User: Which surface does this nanobody cover on its target, a plasmid stabilization protein from unclassified Planctomycetota?

Target: MTFYKIVIKPGAERDLKGIDMAVLPRIAGAIDGLASNPRSTNTQKIKGSAEDYRLRVGSYRILYKIYEKEKVVDVFAIKHRREAYR

Starting nanobody: QVKLEESGGGLVQAGGSLRLSCAASGRSLEYYSRGWFRQTPGKERELVAAIRYGSDPGHYADSVKGRFTISRDNAKSTVYLQMNSLKPEDTAVYYCAAWLPTLGLTYWGPGTQVTVSS

A model of the two together, with the target as the first chain:
Amino acid sequence: MTFYKIVIKPGAERDLKGIDMAVLPRIAGAIDGLASNPRSTNTQKIKGSAEDYRLRVGSYRILYKIYEKEKVVDVFAIKHRREAYR
Amino acid sequence: QVKLEESGGGLVQAGGSLRLSCAASGRSLEYYSRGWFRQTPGKERELVAAIRYGSDPGHYADSVKGRFTISRDNAKSTVYLQMNSLKPEDTAVYYCAAWLPTLGLTYWGPGTQVTVSS
Repeated sequence: MTFYKIVIKPGAERDLKGIDMAVLPRIAGAIDGLASNPRSTNTQKIKGSAEDYRLRVGSYRILYKIYEKEKVVDVFAIKHRREAYR
Repeated sequence: QVKLEESGGGLVQAGGSLRLSCAASGRSLEYYSRGWFRQTPGKERELVAAIRYGSDPGHYADSVKGRFTISRDNAKSTVYLQMNSLKPEDTAVYYCAAWLPTLGLTYWGPGTQVTVSS
């Protein structure tokens, strides 16, 4: 089983701090799961980008890149669905 | 508060089996990674088996692969370690753990002794 290193960008760290404590463990668990499966059934590749992916977790979206050669998952944003359309 | 408690340890002859249980109380650990570590005196705690949130078949140390099986029952907030074909070198204190690396959170149980006699 191949494991990816999870990197959390500063923007995503700030986003995490704004998430309700009731939901936060679910978001964190989903991010941690990307280390072993960065392309699950809840993952969508973002059209127009070779490396950008979106993982849906309830009303939140975890935005990340997969650097396959380096085996890195780079989480750069965590947005509520409504915020993603502003 | 989260509290983890192991059960099912004890003395067993080589070739035998034990099933360890780790019950969690205080709050749901559904989204946490869960696992088992073991430690012998004078050595560092080593990972035995881990199971992540979601559809995870589990990850095992090479020394136990094919003999041990981790499973979880989120409805009971409980994680199990089925240990088959036990060997004297499996003798250790077994600790259950729950962790969320993204948040830097780790919880440990007090441990249960497993002793495998030849």

Advisor: It covers a helical stretch from Leu24 to Asp32, plus Met1 and Phe3. Its CDR3 loop lies along the helix, flanked by CDR1 and CDR2. All structures and binding effects here are computed, not measured. Numbering runs sequentially along each chain, without an antibody scheme.

User: Do glutamine in place of Tyr31 and isoleucine in place of Leu103 give the target a stronger partner than the starting nanobody?

Advisor: No, a far weaker predicted partner. In CDR1, Tyr31 rests against target Pro25 and Arg26, while CDR3's Leu103 meets target Leu24 and Ala28. The mutant has no reliable placement, perhaps because it loses an aromatic face and reshapes a hydrophobic contact.

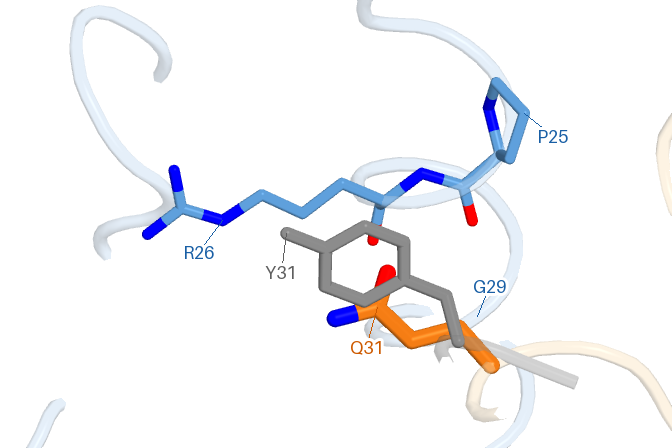
Glutamine in place of Tyr31 near Pro25 and Arg26, with the old side chain gray, the new orange and target residues blue. Each close-up shows one of several predicted models, with close polar atoms joined by dashes; some don't hold up in repeat predictions, and the text doesn't count them.

User: Is proline in place of Tyr53, with phenylalanine in place of Leu100, an improvement?

Advisor: No, a large predicted step backward, with no dependable pose. Tyr53 in CDR2 only grazes target Gly29 and Ala30, but Leu100 in CDR3 sits against target Pro25 and Ala28. Phenylalanine may crowd that spot, or proline may distort CDR2.

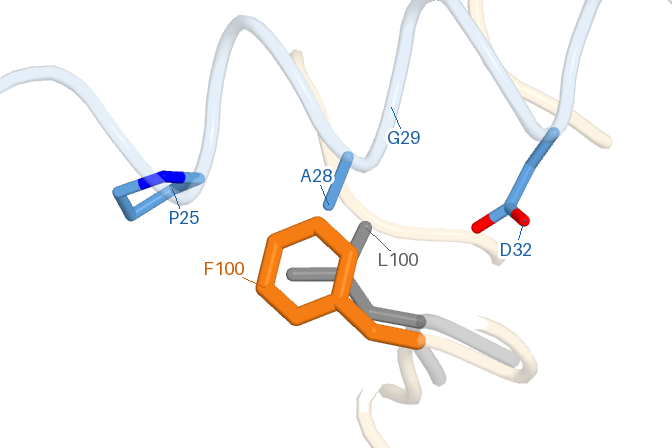
Phenylalanine in place of Leu100, near target Pro25 and Ala28.

User: Are threonine in place of Tyr32 and glutamate in place of Asp56 bad news for binding?

Advisor: Yes, predicted binding suffers badly, and the pose becomes uncertain. Neither original residue, in CDR1 and CDR2 respectively, touches the target consistently, so contacts don't explain this.

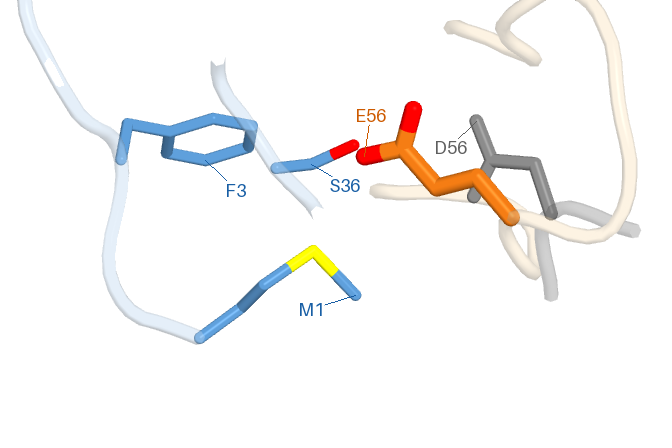
Glutamate in place of Asp56, near target Met1, Phe3 and Ser36.

User: Say whether isoleucine in place of Thr102, with tyrosine in place of Leu103, hurts or helps.

Advisor: It hurts predicted binding severely, leaving no convincing pose. CDR3's Thr102 nestles against target Ala28 and Ile31, and hydrogen-bonds to target Asp32 through backbone and side chain. Isoleucine lacks the hydroxyl, and tyrosine may be too bulky for Leu103's spot.

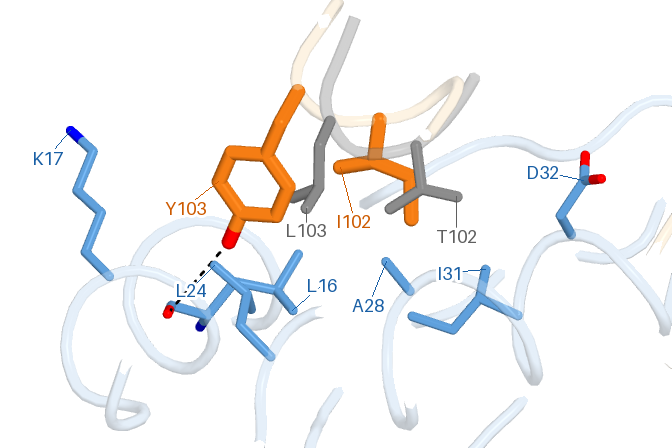
Isoleucine in place of Thr102 and tyrosine in place of Leu103, near target Leu24, Ala28, Ile31 and Asp32.

User: Do proline in place of Tyr53 and glycine in place of Asp56 make a stronger partner?

Advisor: No, a much weaker one in prediction, without a settled pose. The original residues make little target contact, so the cause may be CDR2's shape: proline restricts a backbone, while glycine loosens it.

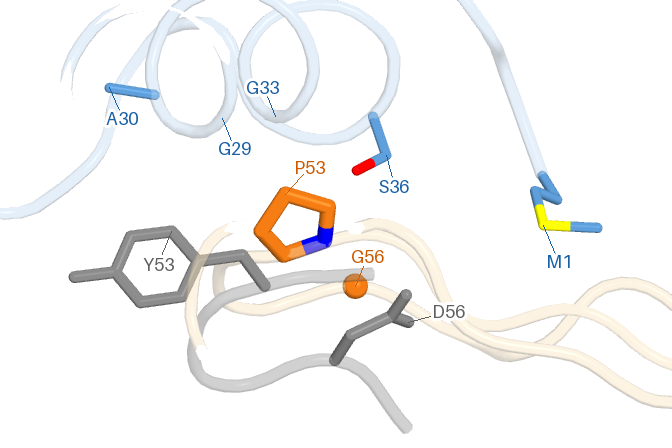
Proline in place of Tyr53 and glycine in place of Asp56, near target Gly29, Ala30 and Ser36.

User: Is glutamate in place of Arg52, with tryptophan in place of Leu103, an improvement?

Advisor: No, a major predicted step backward, with no trustworthy placement. CDR2's Arg52 hydrogen-bonds to the backbone of target Asp32. Glutamate cannot donate that bond and brings like charges together, while tryptophan may overfill the space by target Leu24 and Ala28.

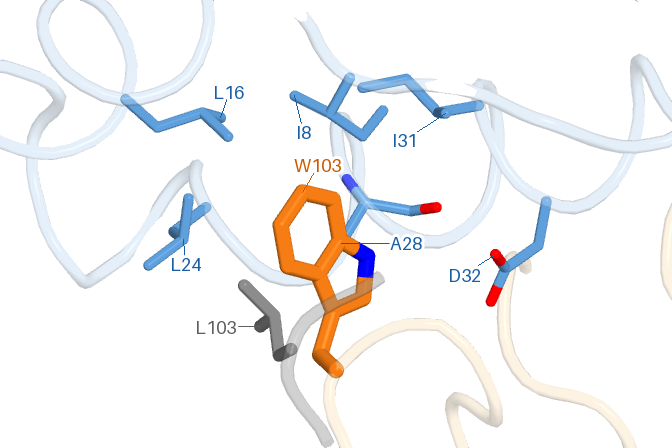
Tryptophan in place of Leu103, near target Leu24, Ala28 and Ile31.

User: Are leucine in place of Tyr53 and phenylalanine in place of Pro57 bad news?

Advisor: Yes, predicted binding suffers. Leu53 settles against target Gly29 and makes a backbone hydrogen bond to target Ser36, but Phe57 loses the proline's contact with target Met1. That loss, or a change in CDR2's shape, may outweigh the gains.

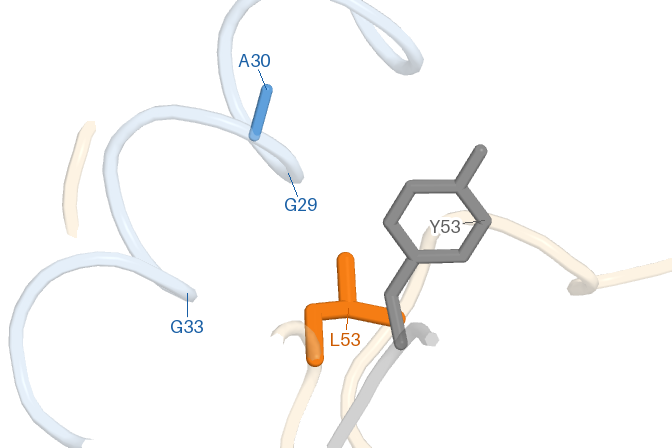
Leucine in place of Tyr53, near target Gly29, Ala30 and Gly33.

User: Does asparagine in place of Arg52, with leucine in place of Pro101, hurt or help?

Advisor: It helps predicted binding, making this mutant the best design so far. Binder position 52 trades its hydrogen bond to target Asp32 for one to target Ser36. In CDR3, Pro101 merely leans on that aspartate, whereas Leu101 hydrogen-bonds to it through the backbone, plausibly using the NH that proline lacks. Either swap could be responsible.

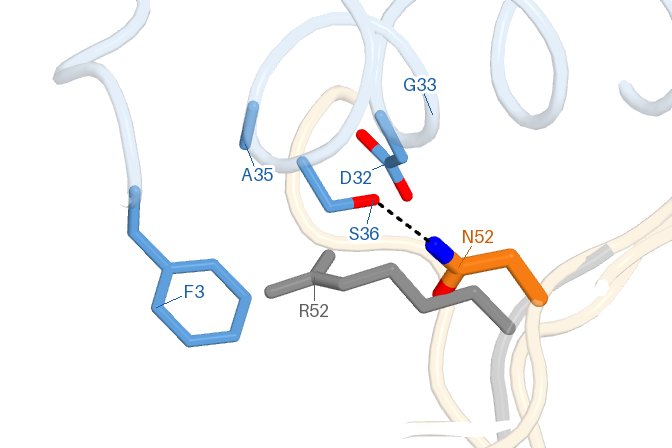
Asparagine in place of Arg52, near target Asp32, Gly33 and Ser36.

User: Do aspartate in place of Tyr53 and tyrosine in place of Thr102 give a stronger partner than that design?

Advisor: No, a far weaker predicted partner, with no clear pose. Tyrosine probably cannot reproduce Thr102's close fit against target Ala28, Ile31 and Asp32. Aspartate also puts a charge where Tyr53 skims target Arg26, Gly29 and Ala30.

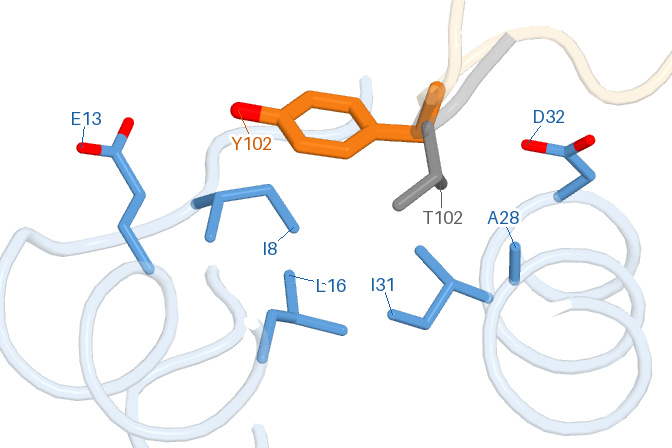
Tyrosine in place of Thr102, near target Ala28, Ile31 and Asp32.

User: Is phenylalanine in place of Tyr31, with threonine in place of Leu101, an improvement?

Advisor: No, it's predicted to be on par, so neither swap is kept. Phe31 still meets target Pro25 and Arg26, and Thr101 retains the backbone bond to target Asp32. The tyrosine hydroxyl and leucine side chain both seem dispensable.

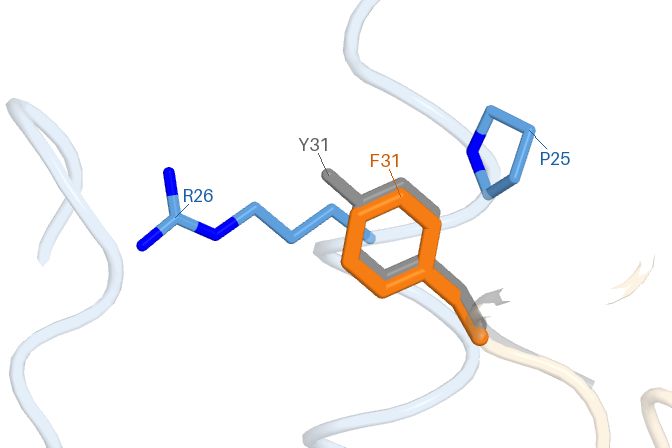
Phenylalanine in place of Tyr31, near target Pro25 and Arg26.

User: Are asparagine in place of Trp99 and lysine in place of Leu100 bad news?

Advisor: Yes, predicted binding drops steeply, and the placement is unresolved. Trp99 just brushes target Asp32 but may support CDR3. Lysine brings a charge to the nonpolar patch that Leu100 covers at target Pro25 and Ala28.

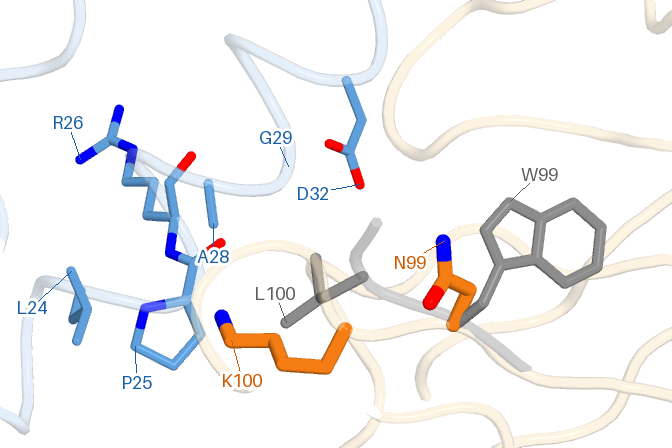
Lysine in place of Leu100 and asparagine in place of Trp99, laid onto the earlier design's pose near target Pro25, Ala28 and Asp32.

User: Say whether arginine in place of Tyr31, with isoleucine in place of Leu101, hurts or helps.

Advisor: It hurts greatly in prediction, with no reliable pose. Isoleucine could in principle keep the backbone bond to target Asp32. That makes arginine the likelier cause, since it replaces the ring on target Pro25 with a positive charge beside target Arg26.

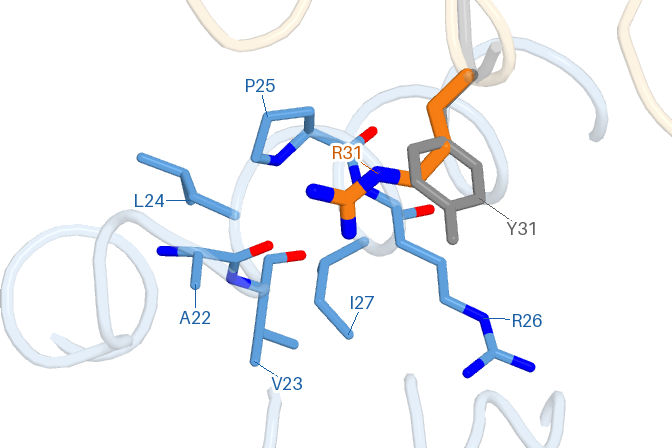
Arginine in place of Tyr31, laid onto the earlier design's pose near target Pro25 and Arg26.

User: Do phenylalanine in place of Asn52 and valine in place of Leu100 make a stronger partner?

Advisor: No, a much weaker predicted one, whose position is uncertain. Phenylalanine cannot make Asn52's hydrogen bond to target Ser36, and valine may be too short to reach target Pro25 and Ala28. This mutant alone can't separate the two.

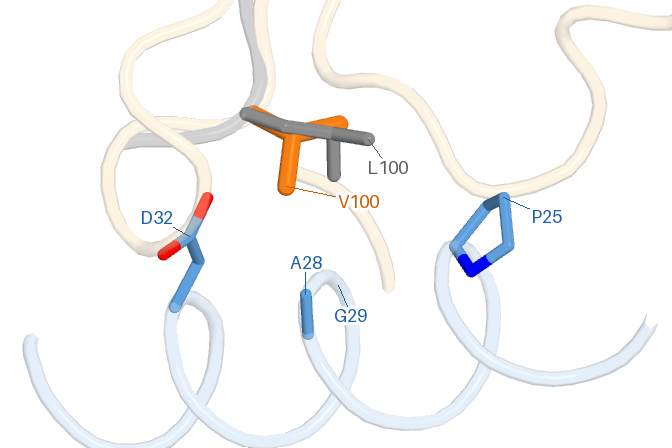
Valine in place of Leu100, near target Pro25 and Ala28.

User: Is phenylalanine in place of His59, with asparagine in place of Leu100, an improvement?

Advisor: No, a big predicted step backward, lacking a credible pose. CDR2's His59 touches target Met1 and Ser36 and hydrogen-bonds to the serine, which phenylalanine's ring cannot do. Asparagine, meanwhile, seems too polar for Leu100's patch.

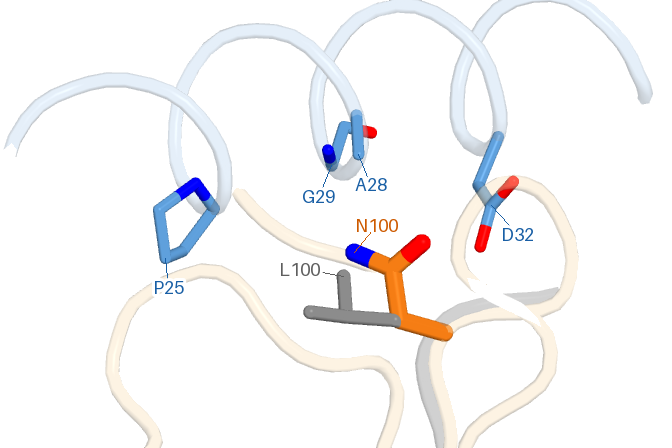
Asparagine in place of Leu100, near target Pro25 and Ala28.

User: Are aspartate in place of Ser28 and alanine in place of Gly58 bad news?

Advisor: No, good news: predicted binding rises, and this becomes the best design so far. Neither position, in CDR1 and CDR2 respectively, steadily contacts the target before or after. However, binder Asp56 gains a hydrogen bond to target Ser36, suggesting an indirect effect, perhaps from alanine stiffening CDR2.

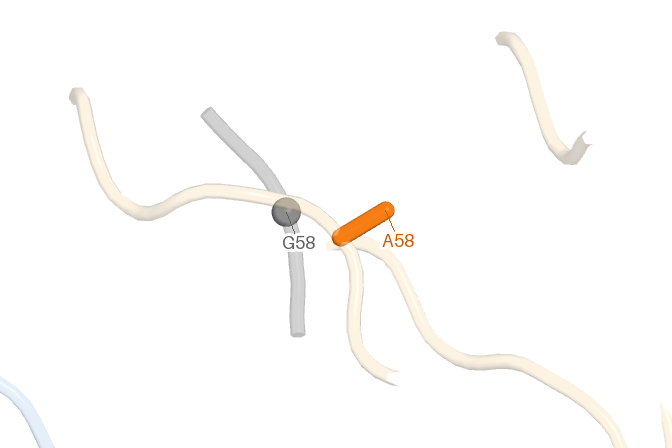
Alanine in place of Gly58, with no target residue close enough to draw.

User: Does leucine in place of Asn52, with tryptophan in place of Tyr53, hurt or help?

Advisor: It hurts predicted binding. Asn52 by now only grazes target Ser36, and Leu52 finds no lasting contact. Trp53 extends the tyrosine's contact with target Gly29 to Ala30, while binder Asp28 and His59 pick up target Pro25 and Met1. Those gains leave the decline unexplained.

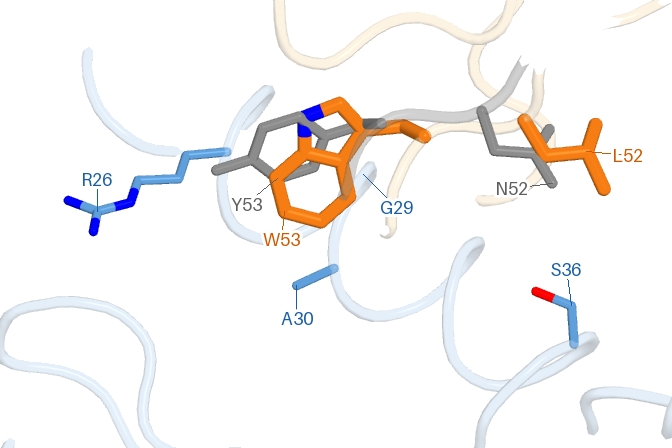
Tryptophan in place of Tyr53 and leucine in place of Asn52, near target Gly29, Ala30 and Ser36.

User: Do isoleucine in place of Leu29 and phenylalanine in place of Asn52 make a stronger partner?

Advisor: Yes, a stronger predicted partner, now the best design so far. CDR1 position 29 stays off the target, but Phe52 spreads across target Phe3, Gly33 and Ser36, where asparagine hardly touched. Binder Asp28, Tyr53 and framework Leu47 gain contact with target Pro25, Ala30 and Phe3 respectively, though Asp56 loses its hydrogen bond.

A flat ring plausibly suits the space above a glycine, although Ile29 may contribute. This also casts suspicion on Val100 in the earlier Phe52 mutant.

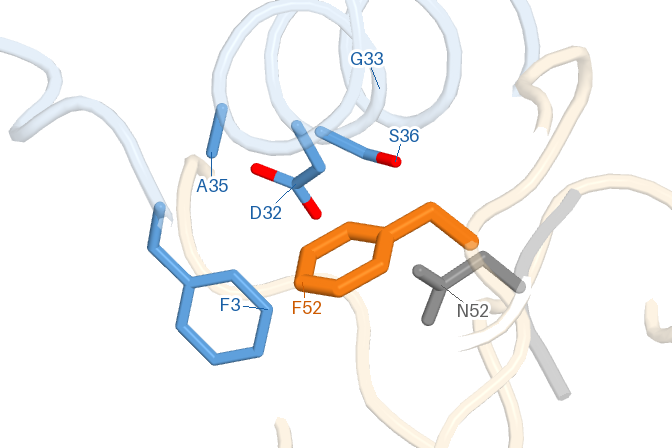
Phenylalanine in place of Asn52, near target Phe3, Gly33 and Ser36.

User: Is arginine in place of Phe52, with glycine in place of Ala58, an improvement?

Advisor: No, restoring these starting residues is a large predicted step backward. Arg52 keeps only the contact with target Phe3, and Gly58 just skims target Met1. Binder Leu47 loses Phe3, while binder Ser55 loses its contact with target Gly33 and hydrogen bond to Ser36. Together, the ring and alanine probably help seat CDR2.

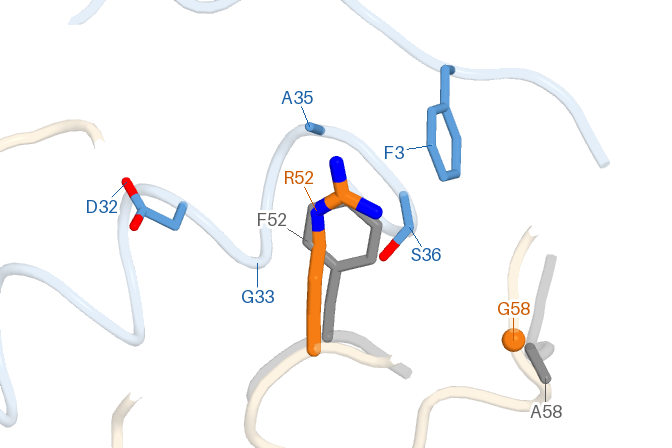
Arginine in place of Phe52 and glycine in place of Ala58, near target Phe3, Gly33 and Ser36.

User: Which design is best overall, and what does this target want?

Advisor: The best carries Asp28, Ile29, Phe52, Ala58 and Leu101. It is predicted to bind far better than the start, with a confidently modelled interface.

Final nanobody: QVKLEESGGGLVQAGGSLRLSCAASGRDIEYYSRGWFRQTPGKERELVAAIFYGSDPAHYADSVKGRFTISRDNAKSTVYLQMNSLKPEDTAVYYCAAWLLTLGLTYWGPGTQVTVSS

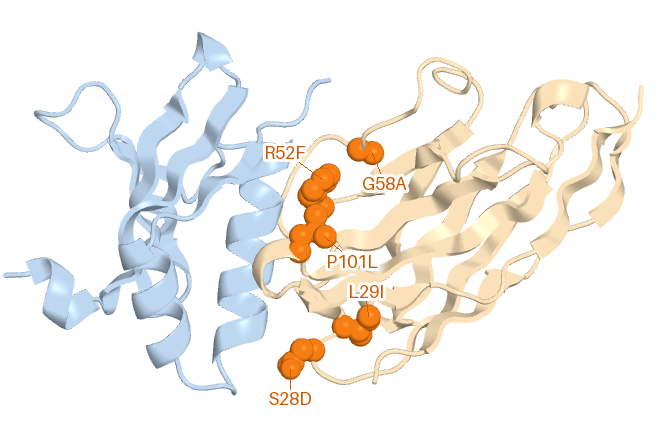
The final complex, with the target pale blue, the binder pale orange and side chains that differ from the start as orange spheres.

Advisor: The predictions favor leucines at binder positions 100 and 103 against target Leu24, Pro25 and Ala28. Between them, Thr102 and a backbone NH at 101 hydrogen-bond to target Asp32. Binder position 31 suits an aromatic ring against target Pro25 and Arg26.

In CDR2, they favor Phe52 over target Phe3 and Gly33, Tyr53 along target Gly29 and Ala30, and alanine at 58. Polar Ser55 and His59 supply hydrogen bonds to target Ser36.

They disfavor resizing or adding polarity to those CDR3 leucines, replacing Thr102 or Tyr53, and putting glutamine or arginine at binder position 31. Because every swap comes paired with another, each single-position preference remains an inference.